The target is a STAS domain-containing protein from an unclassified Rhizobium.

Target sequence: MPSHPLILPSTLSIRHAATTREQLLATLEKHEAVEVEFPDGCDADLSLIQLIEAARRHADTHGKRLSLKTAANGRVFDVLERGGFLSDMDPAFSQFWLHRKEIQ

Starting nanobody, numbered sequentially along the chain: QVKLQQSGGGLVQPGGSLRLSCAASESTTSGSLMGWYRQAPGNQRELVATISYHDNTYYADSVKGRFTISRDNAKNTVYLQMNNLEPGDTAVYYCNLLRPNERVEGEDYWGQGTQVTVSS

A model of the two together, with the target as the first chain:
């Protein structure tokens, strides 16, 4: 099934977290599968990572799918590393954030 | 593109130690992730350990406390020190490099594989 694209604004820091949360949840309410895109050069911090992780759990609880258009890169990847998330790399995390596929 | 040359491995008795090396043909940059996977006959390839450019490390539960991943940026090389080896560690070990800041989706680099055999 095709995913519904959700292109987030460039302003994704904690100052805008409530707006970002509303947009994520509203889109997940309307669609069975959502594909999030972070614009190049977005203003991201730790709050974005935590919000996306919460959205993943929310989607799982409601039988929905959340994915990223591209693997985490640029600012988003730097925040993942600085936040220590790369020290908890289970397969689900790796598939979601880094688009790591299982090799046959 | 990037080539990963592995070395090390071999036959060892239970309780023994081995050190695997993986040299990359290009300098690694921030935003890269290197690691080791292993595959035993008839099984899927499983993640063993990873290390980020800034030394964030991850270990699978089955190897935690026995294996140590490290890197030497001057040599573009990652190492896997394997201590207290068990027969269940027998597998082909593959080095992996992921460069998330590359624009090509799904671009992983893999080493050629190194056999590790643990038998009494």
């Amino acid at each position: 099934m095709p995913s519904h694209p959700l292109i987030l604004p460039s302003t994704l820091s904690i100052r805008h977290a409530a707006t970002t949360r509303e947009q994520l949840l509203a889109t997940l309410e309307k669609h069975e599968a959502v594909e999030v895109e972070f614009p190049d050069g977005c203003d991201a911090d730790l709050s974005l990572i935590q919000l996306i992780e919460a959205a993943r759990r929310h989607a799982d609880t409601h039988g929905k799918r959340l994915s990223l258009k591209t693997a985490a890169n640029g600012r988003v990847f730097d925040v993942l590393e600085r936040g220590g998330f790369l020290s908890d790399m289970d397969p689900a995390f790796s598939q979601f954030w880094l688009h790591r596929k299982e090799i046959q | 593109q990037v080539k990963l040359q592995q070395s090390g491995g071999g036959l060892v008795q239970p309780g023994g130690s081995l050190r695997l090396s993986c040299a990359a043909s290009e300098s690694t940059t921030s935003g890269s992730l290197m690691g080791w996977y292993r595959q035993a006959p008839g099984n899927q390839r499983e993640l063993v350990a990873t290390i980020s450019y800034h030394d964030n490390t991850y270990y699978a539960d089955s190897v935690k406390g026995r294996f140590t991943i490290s890197r030497d940026n001057a040599k573009n090389t990652v190492y896997l020190q394997m201590n207290n080896l068990e027969p269940g560690d027998t597998a082909v070990y593959y080095c992996n490099l992921l460069r998330p800041n590359e624009r090509v989706e799904g671009e992983d680099y893999w080493g050629q594989g190194t056999q590790v055999t643990v038998s009494s």

All structures and binding outcomes here are computed predictions, and none has been measured.

True or false: with V104A, the binder no longer binds as well as the starting design, our first reference?

Prediction: False; it binds about as well. Neither valine nor alanine at this CDR3 position makes steady contact with the target, so trimming the side chain seems to cost little. The reference stays.

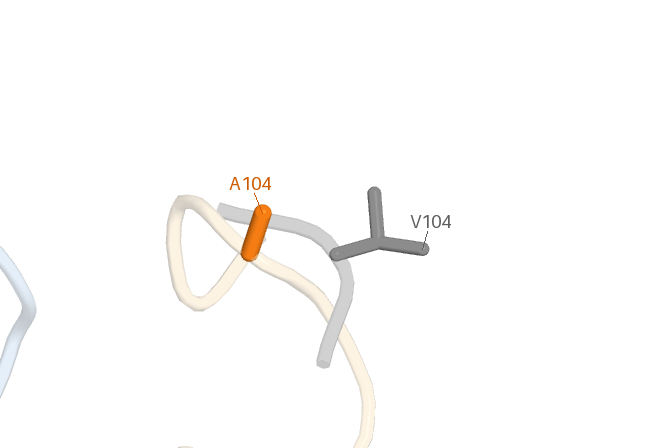
V104A, with the old side chain gray and the new one orange; target residues, blue in these close-ups, are too distant to appear. In every panel, a dashed line is a polar contact in that particular model; the discussion ignores those that don't recur across predictions.

Does the E102P variant bind less or more avidly than the reference?

Prediction: Far less avidly. The binder's E102, in CDR3, has no lasting target contact, yet with proline the binder cannot be placed reliably. Proline may restrict the loop's shape in this sequence, but the contacts offer no explanation.

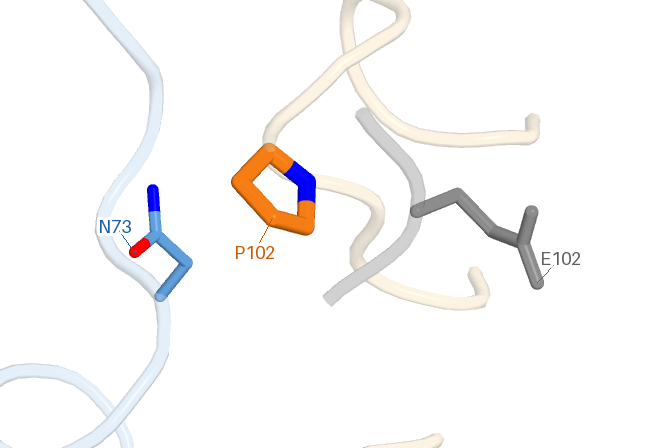
E102P, overlaid on the reference pose, beside target N73.

What does N101S do to binding?

Prediction: It impairs binding. N101 in CDR3 hydrogen-bonds to the backbone of target G74, whereas serine only grazes target N73 and G74, perhaps because it is too short. Binder L33 also loses its packing against target M89.

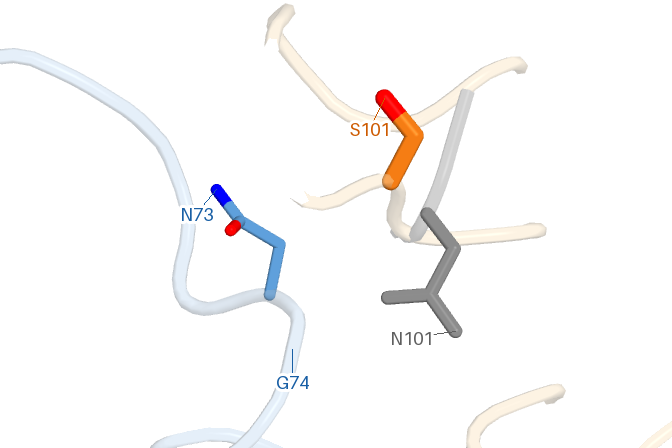
N101S beside target N73 and G74.

Are P100L, N101L and E102P together expected to increase affinity?

Prediction: Yes, an increase is expected, and this becomes the reference. Where P100 rested on target F77, L100 reaches both F77 and N73. L101 trades the bond to target G74 for a backbone hydrogen bond to N73, and P102 brushes target D40 and N73. Binder R103 gains contact with target D40, while binder L98 parts from target L98.

The proline that was so costly alone is tolerated here, suggesting that its effect depends on its neighbors. No single mutation can take the credit.

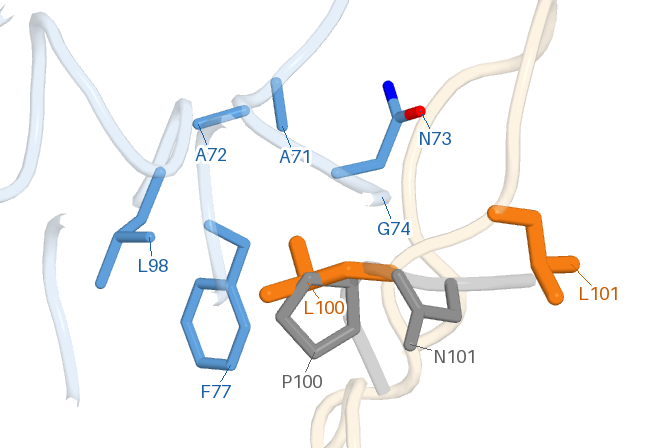
P100L and N101L, with target N73, G74 and F77.

Is a colleague right to think that T57A weakens binding?

Prediction: No, the variant binds more strongly and becomes the reference. T57 in CDR2 makes a backbone hydrogen bond to target S87, which alanine only skims in this model. That change does not explain the gain.

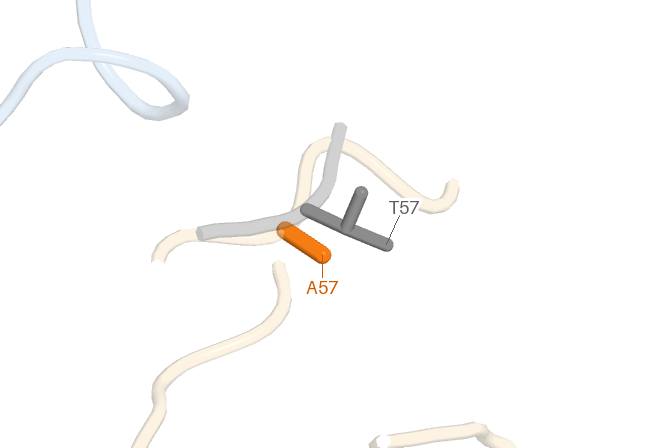
T57A, with no target residue near enough to draw.

How do A57Q, P102R and V104L affect affinity?

Prediction: Affinity falls sharply. Q57 still just brushes target S87, R102 keeps only a faint contact with target N73, and L104 loses valine's light touch on target T70. Binder N56 gains packing on target L86, but L101 loses its bond to target N73 and E105 its packing on target H99. CDR3 may have shifted, though the blame cannot be divided.

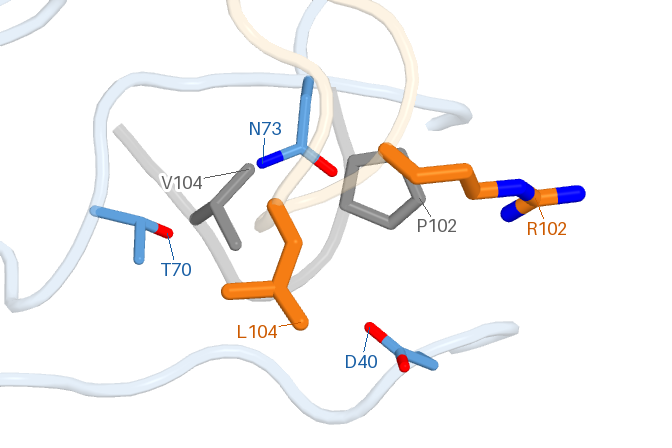
P102R and V104L, with target D40, T70 and N73.

True or false: with L33T, the binder no longer binds as well as the reference?

Prediction: True, it binds much less well. L33 in CDR1 lies against target M89, and the threonine variant finds no convincing binding position. A shorter, more polar side chain probably covers this hydrophobic spot poorly.

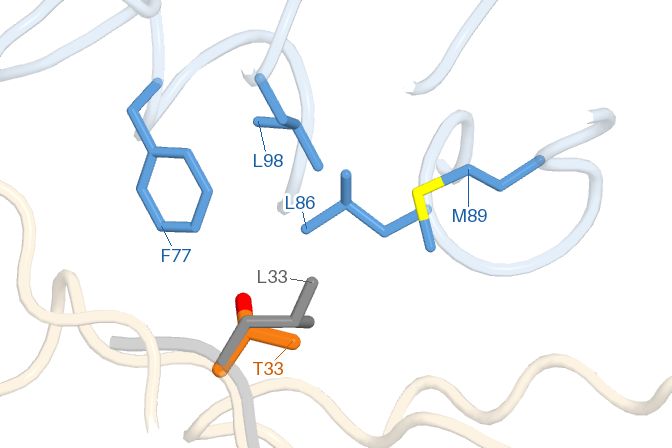
L33T, overlaid on the reference pose, with target F77, L86 and M89.

Does the variant with L98F and E105H bind less or more avidly?

Prediction: Far less avidly. Locally, these CDR3 mutations look harmless: F98 keeps contact with target R100 and adds target L98, while H105 bonds to and packs against target H99 as glutamate did. However, binder L100 and L101 both lose their hold on target N73, so the cost may lie elsewhere in the loop.

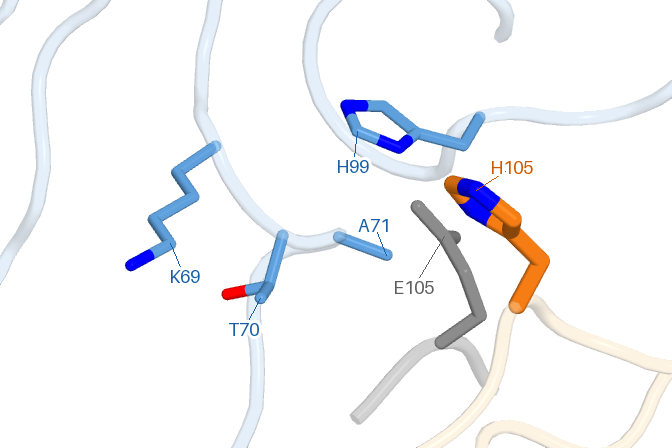
E105H, with target K69, T70, A71 and H99.

What does L33Y do to binding?

Prediction: It severely impairs binding. With tyrosine replacing the leucine that meets target M89, no dependable complex emerges. Since both the smaller threonine and the larger tyrosine fare badly, the site seems to prefer a medium-sized, nonpolar side chain.

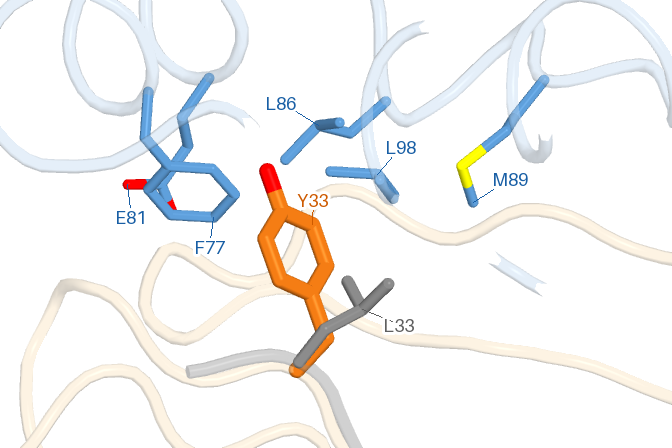
L33Y, overlaid on the reference pose, with target F77, E81 and M89.

Is S52R expected to increase affinity?

Prediction: No; a large decrease is expected. S52 in CDR2 sits against target E81 and hydrogen-bonds to it. Arginine might seem a natural partner for glutamate, but the variant's placement becomes uncertain, plausibly because there is no room for so long a side chain.

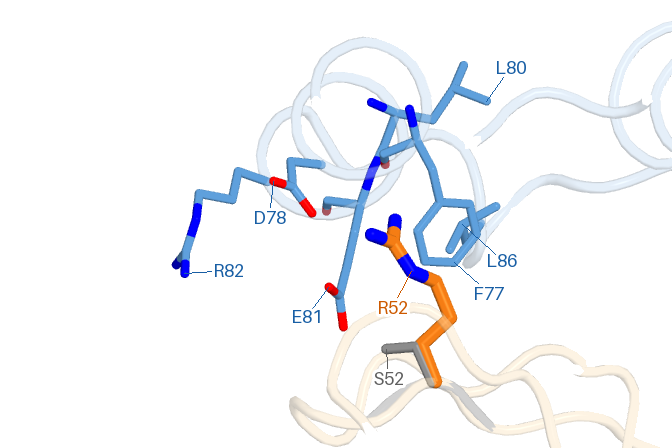
S52R, overlaid on the reference pose, with target F77, E81 and L86.

Is it true, as a colleague suspects, that the D108W variant binds more poorly?

Prediction: Yes, far more poorly. D108 in CDR3 forms a salt bridge with target R100. Tryptophan removes the negative charge and adds a bulky ring, and either could explain why the binder no longer docks convincingly.

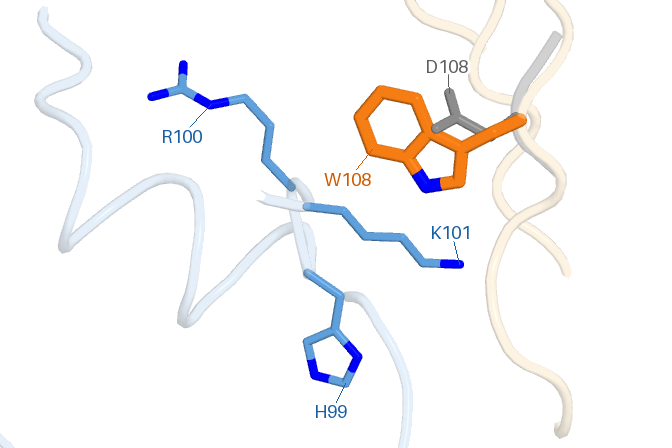
D108W, with target H99, R100 and K101.

What is the effect of S32V, S52R and L101S on affinity?

Prediction: Affinity drops steeply. In the reference, S32 in CDR1 grazes target F77, S52 bonds to target E81 and L101 to target N73. The variant has no reliable binding mode. S52R did similar damage alone, so we learn little about the other two mutations.

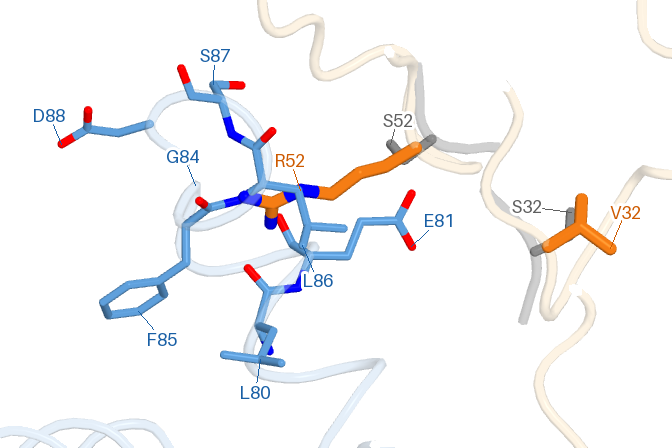
S52R and S32V, overlaid on the reference pose, with target L80, E81 and L86.

True or false: with L100V, the binder no longer binds as well as the reference?

Prediction: True, and by a wide margin. L100 spans target N73 and F77, while valine leaves the binder without a clear position. Valine is also hydrophobic, but it is shorter and branches nearer the backbone, so reach and shape probably matter.

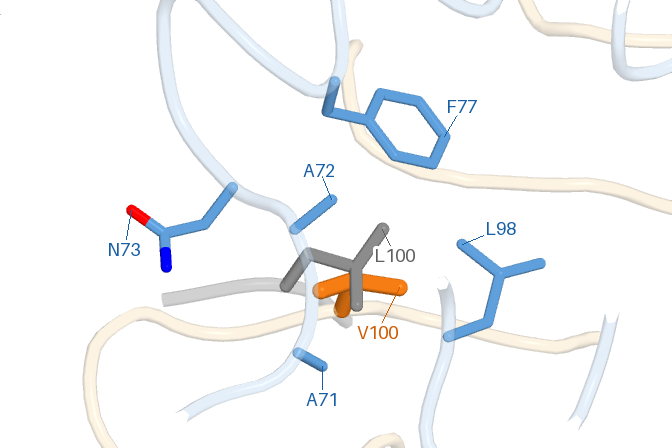
L100V, with target N73, F77 and L98.

Does the variant with L101S alone bind less or more avidly?

Prediction: Less avidly. The backbone hydrogen bond from L101 to target N73 fades to a slight touch. Binder L100 also slips off N73, and R103 loses its salt bridge with target D40. Serine has the same backbone atoms, so leucine may help by positioning the loop.

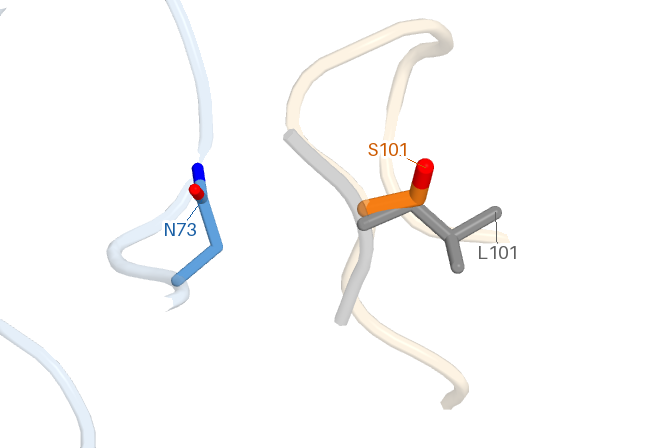
L101S beside target N73.

What does Y58W do to binding?

Prediction: It enhances binding, giving a new reference. Both aromatic residues at this CDR2 position lie across target S87, D88 and M89 and hydrogen-bond to the M89 backbone. The larger ring may cover that stretch more fully. The gain comes even though binder L101 loses its bond to target N73 in this model.

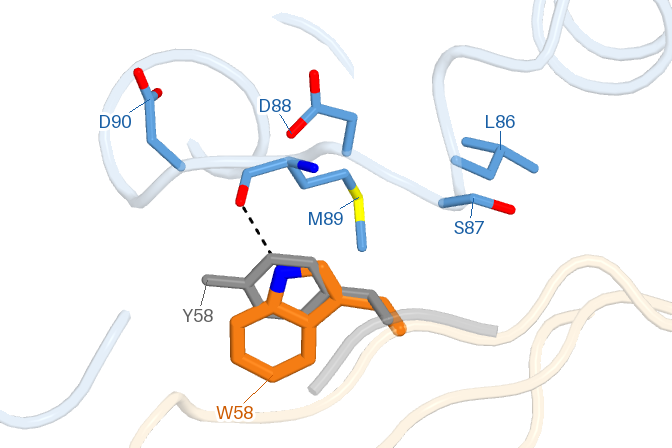
Y58W, with target S87, D88 and M89.

Are T28V and L98Y expected to increase affinity?

Prediction: Yes, an increase is expected, and both join the reference. Position 28 in CDR1 has no steady target contact before or after. Y98 keeps leucine's packing against target R100 and adds a hydrogen bond to the backbone of target L98. Binder L33 gains contact with target F77, and target R100 gains a salt bridge from D108 while losing a hydrogen bond from N96. The contacts point toward tyrosine, but this trial does not separate the mutations.

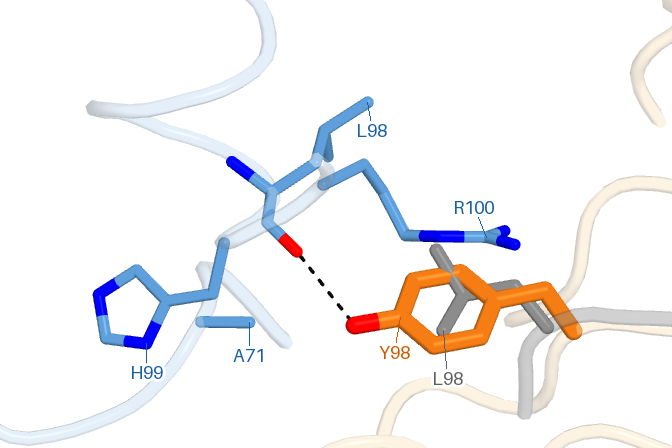
L98Y, with target L98, H99 and R100.

Would you agree with a colleague that Y98F weakens binding?

Prediction: Yes, binding is weaker. Phenylalanine still rests on target R100 but cannot bond to the backbone of target L98. Only a hydroxyl group has been removed, which is good evidence that this hydrogen bond contributes.

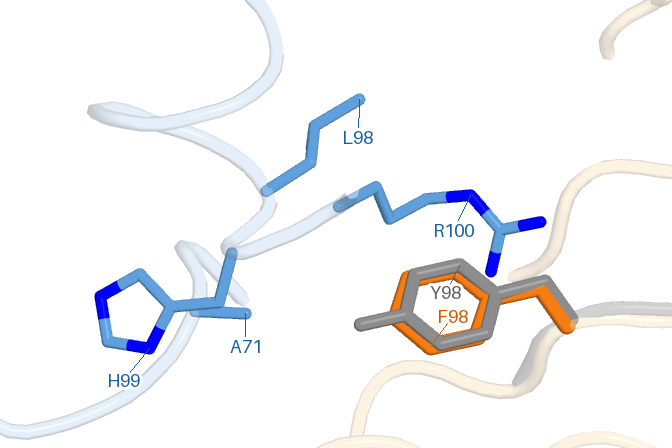
Y98F, with target A71, L98 and R100.

How does G31S affect affinity?

Prediction: There is no discernible effect, and the reference keeps glycine. G31 in CDR1 lightly touches target F77, and serine adds an equally faint contact with target G74, apparently too little to matter.

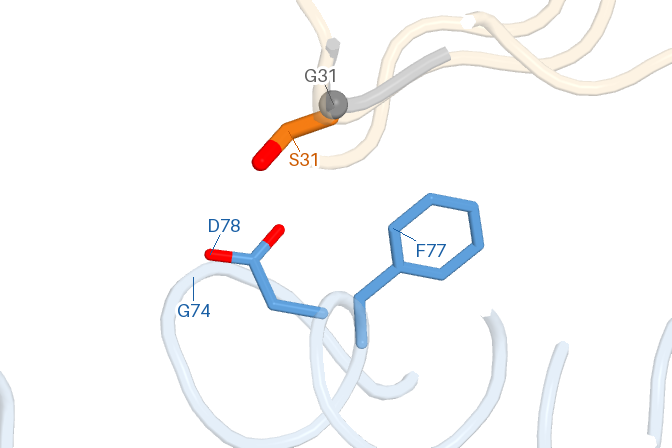
G31S, with target G74, F77 and D78.

True or false: with Y53H and Y98R, the binder no longer binds as well as the reference?

Prediction: True, it binds far less well. H53 in CDR2 retains the backbone hydrogen bond to target E81, and R98 still bonds to the backbone of target L98. But arginine puts a positive charge beside target R100, where tyrosine's ring used to pack. Binder W58 also loses packing on target S87, while P102 gains some on target N73. Repulsion is a likely cause, although Y53H may contribute.

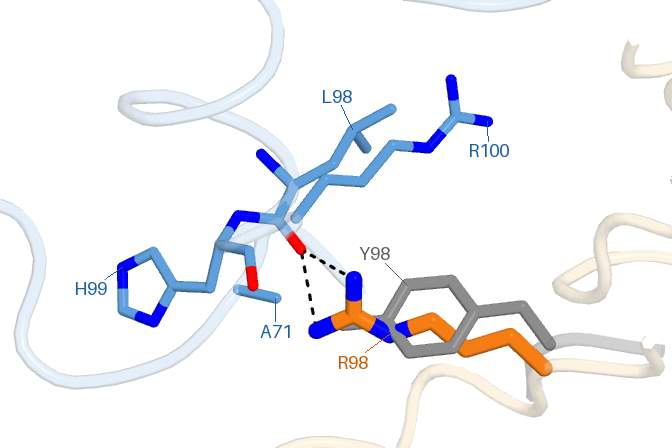
Y98R, with target L98, H99 and R100.

The best design is therefore the reference carrying T28V, T57A, Y58W, L98Y, P100L, N101L and E102P. Its interface is modelled with confidence, and it is predicted to bind far better than the starting nanobody.

Final sequence: QVKLQQSGGGLVQPGGSLRLSCAASESVTSGSLMGWYRQAPGNQRELVATISYHDNAWYADSVKGRFTISRDNAKNTVYLQMNNLEPGDTAVYYCNLYRLLPRVEGEDYWGQGTQVTVSS

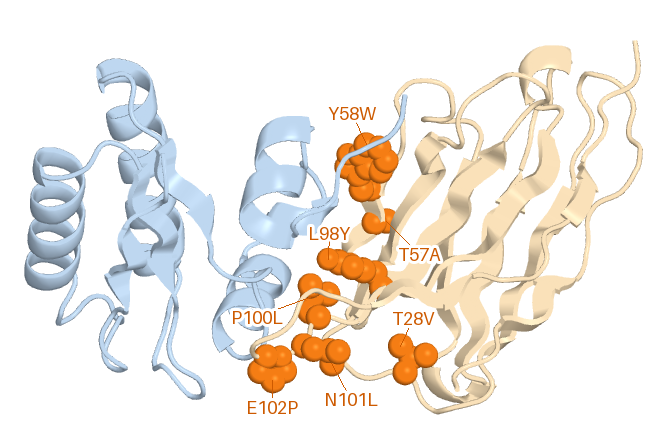
The final complex, with the target pale blue, the binder pale orange and the mutated side chains as orange spheres.

For this target, the predictions favor well-fitted hydrophobic side chains: leucines at binder positions 33 and 100 against target F77, and tryptophan at 58 across target S87 to M89. They also favor alanine at 57 and leucine at 101, which in the final model make backbone hydrogen bonds to target S87 and N73, respectively.

Around target R100, they favor aspartate at binder position 108 for a salt bridge and tyrosine at 98, whose ring packs while its hydroxyl reaches the target backbone. Target E81 suits a small, polar serine at 52, supported by hydrogen bonds from binder Y53 and H54. Binder Y37, R103 and E105 add polar contacts with target R100, D40 and H99, though none was tested alone.

The predictions argue against threonine or tyrosine at binder position 33, valine at 100, serine at 101, bulky replacements at 52 or 108, and probably positive charge at 98. Proline at 102 is supported only alongside L100 and L101, so those three are best carried together.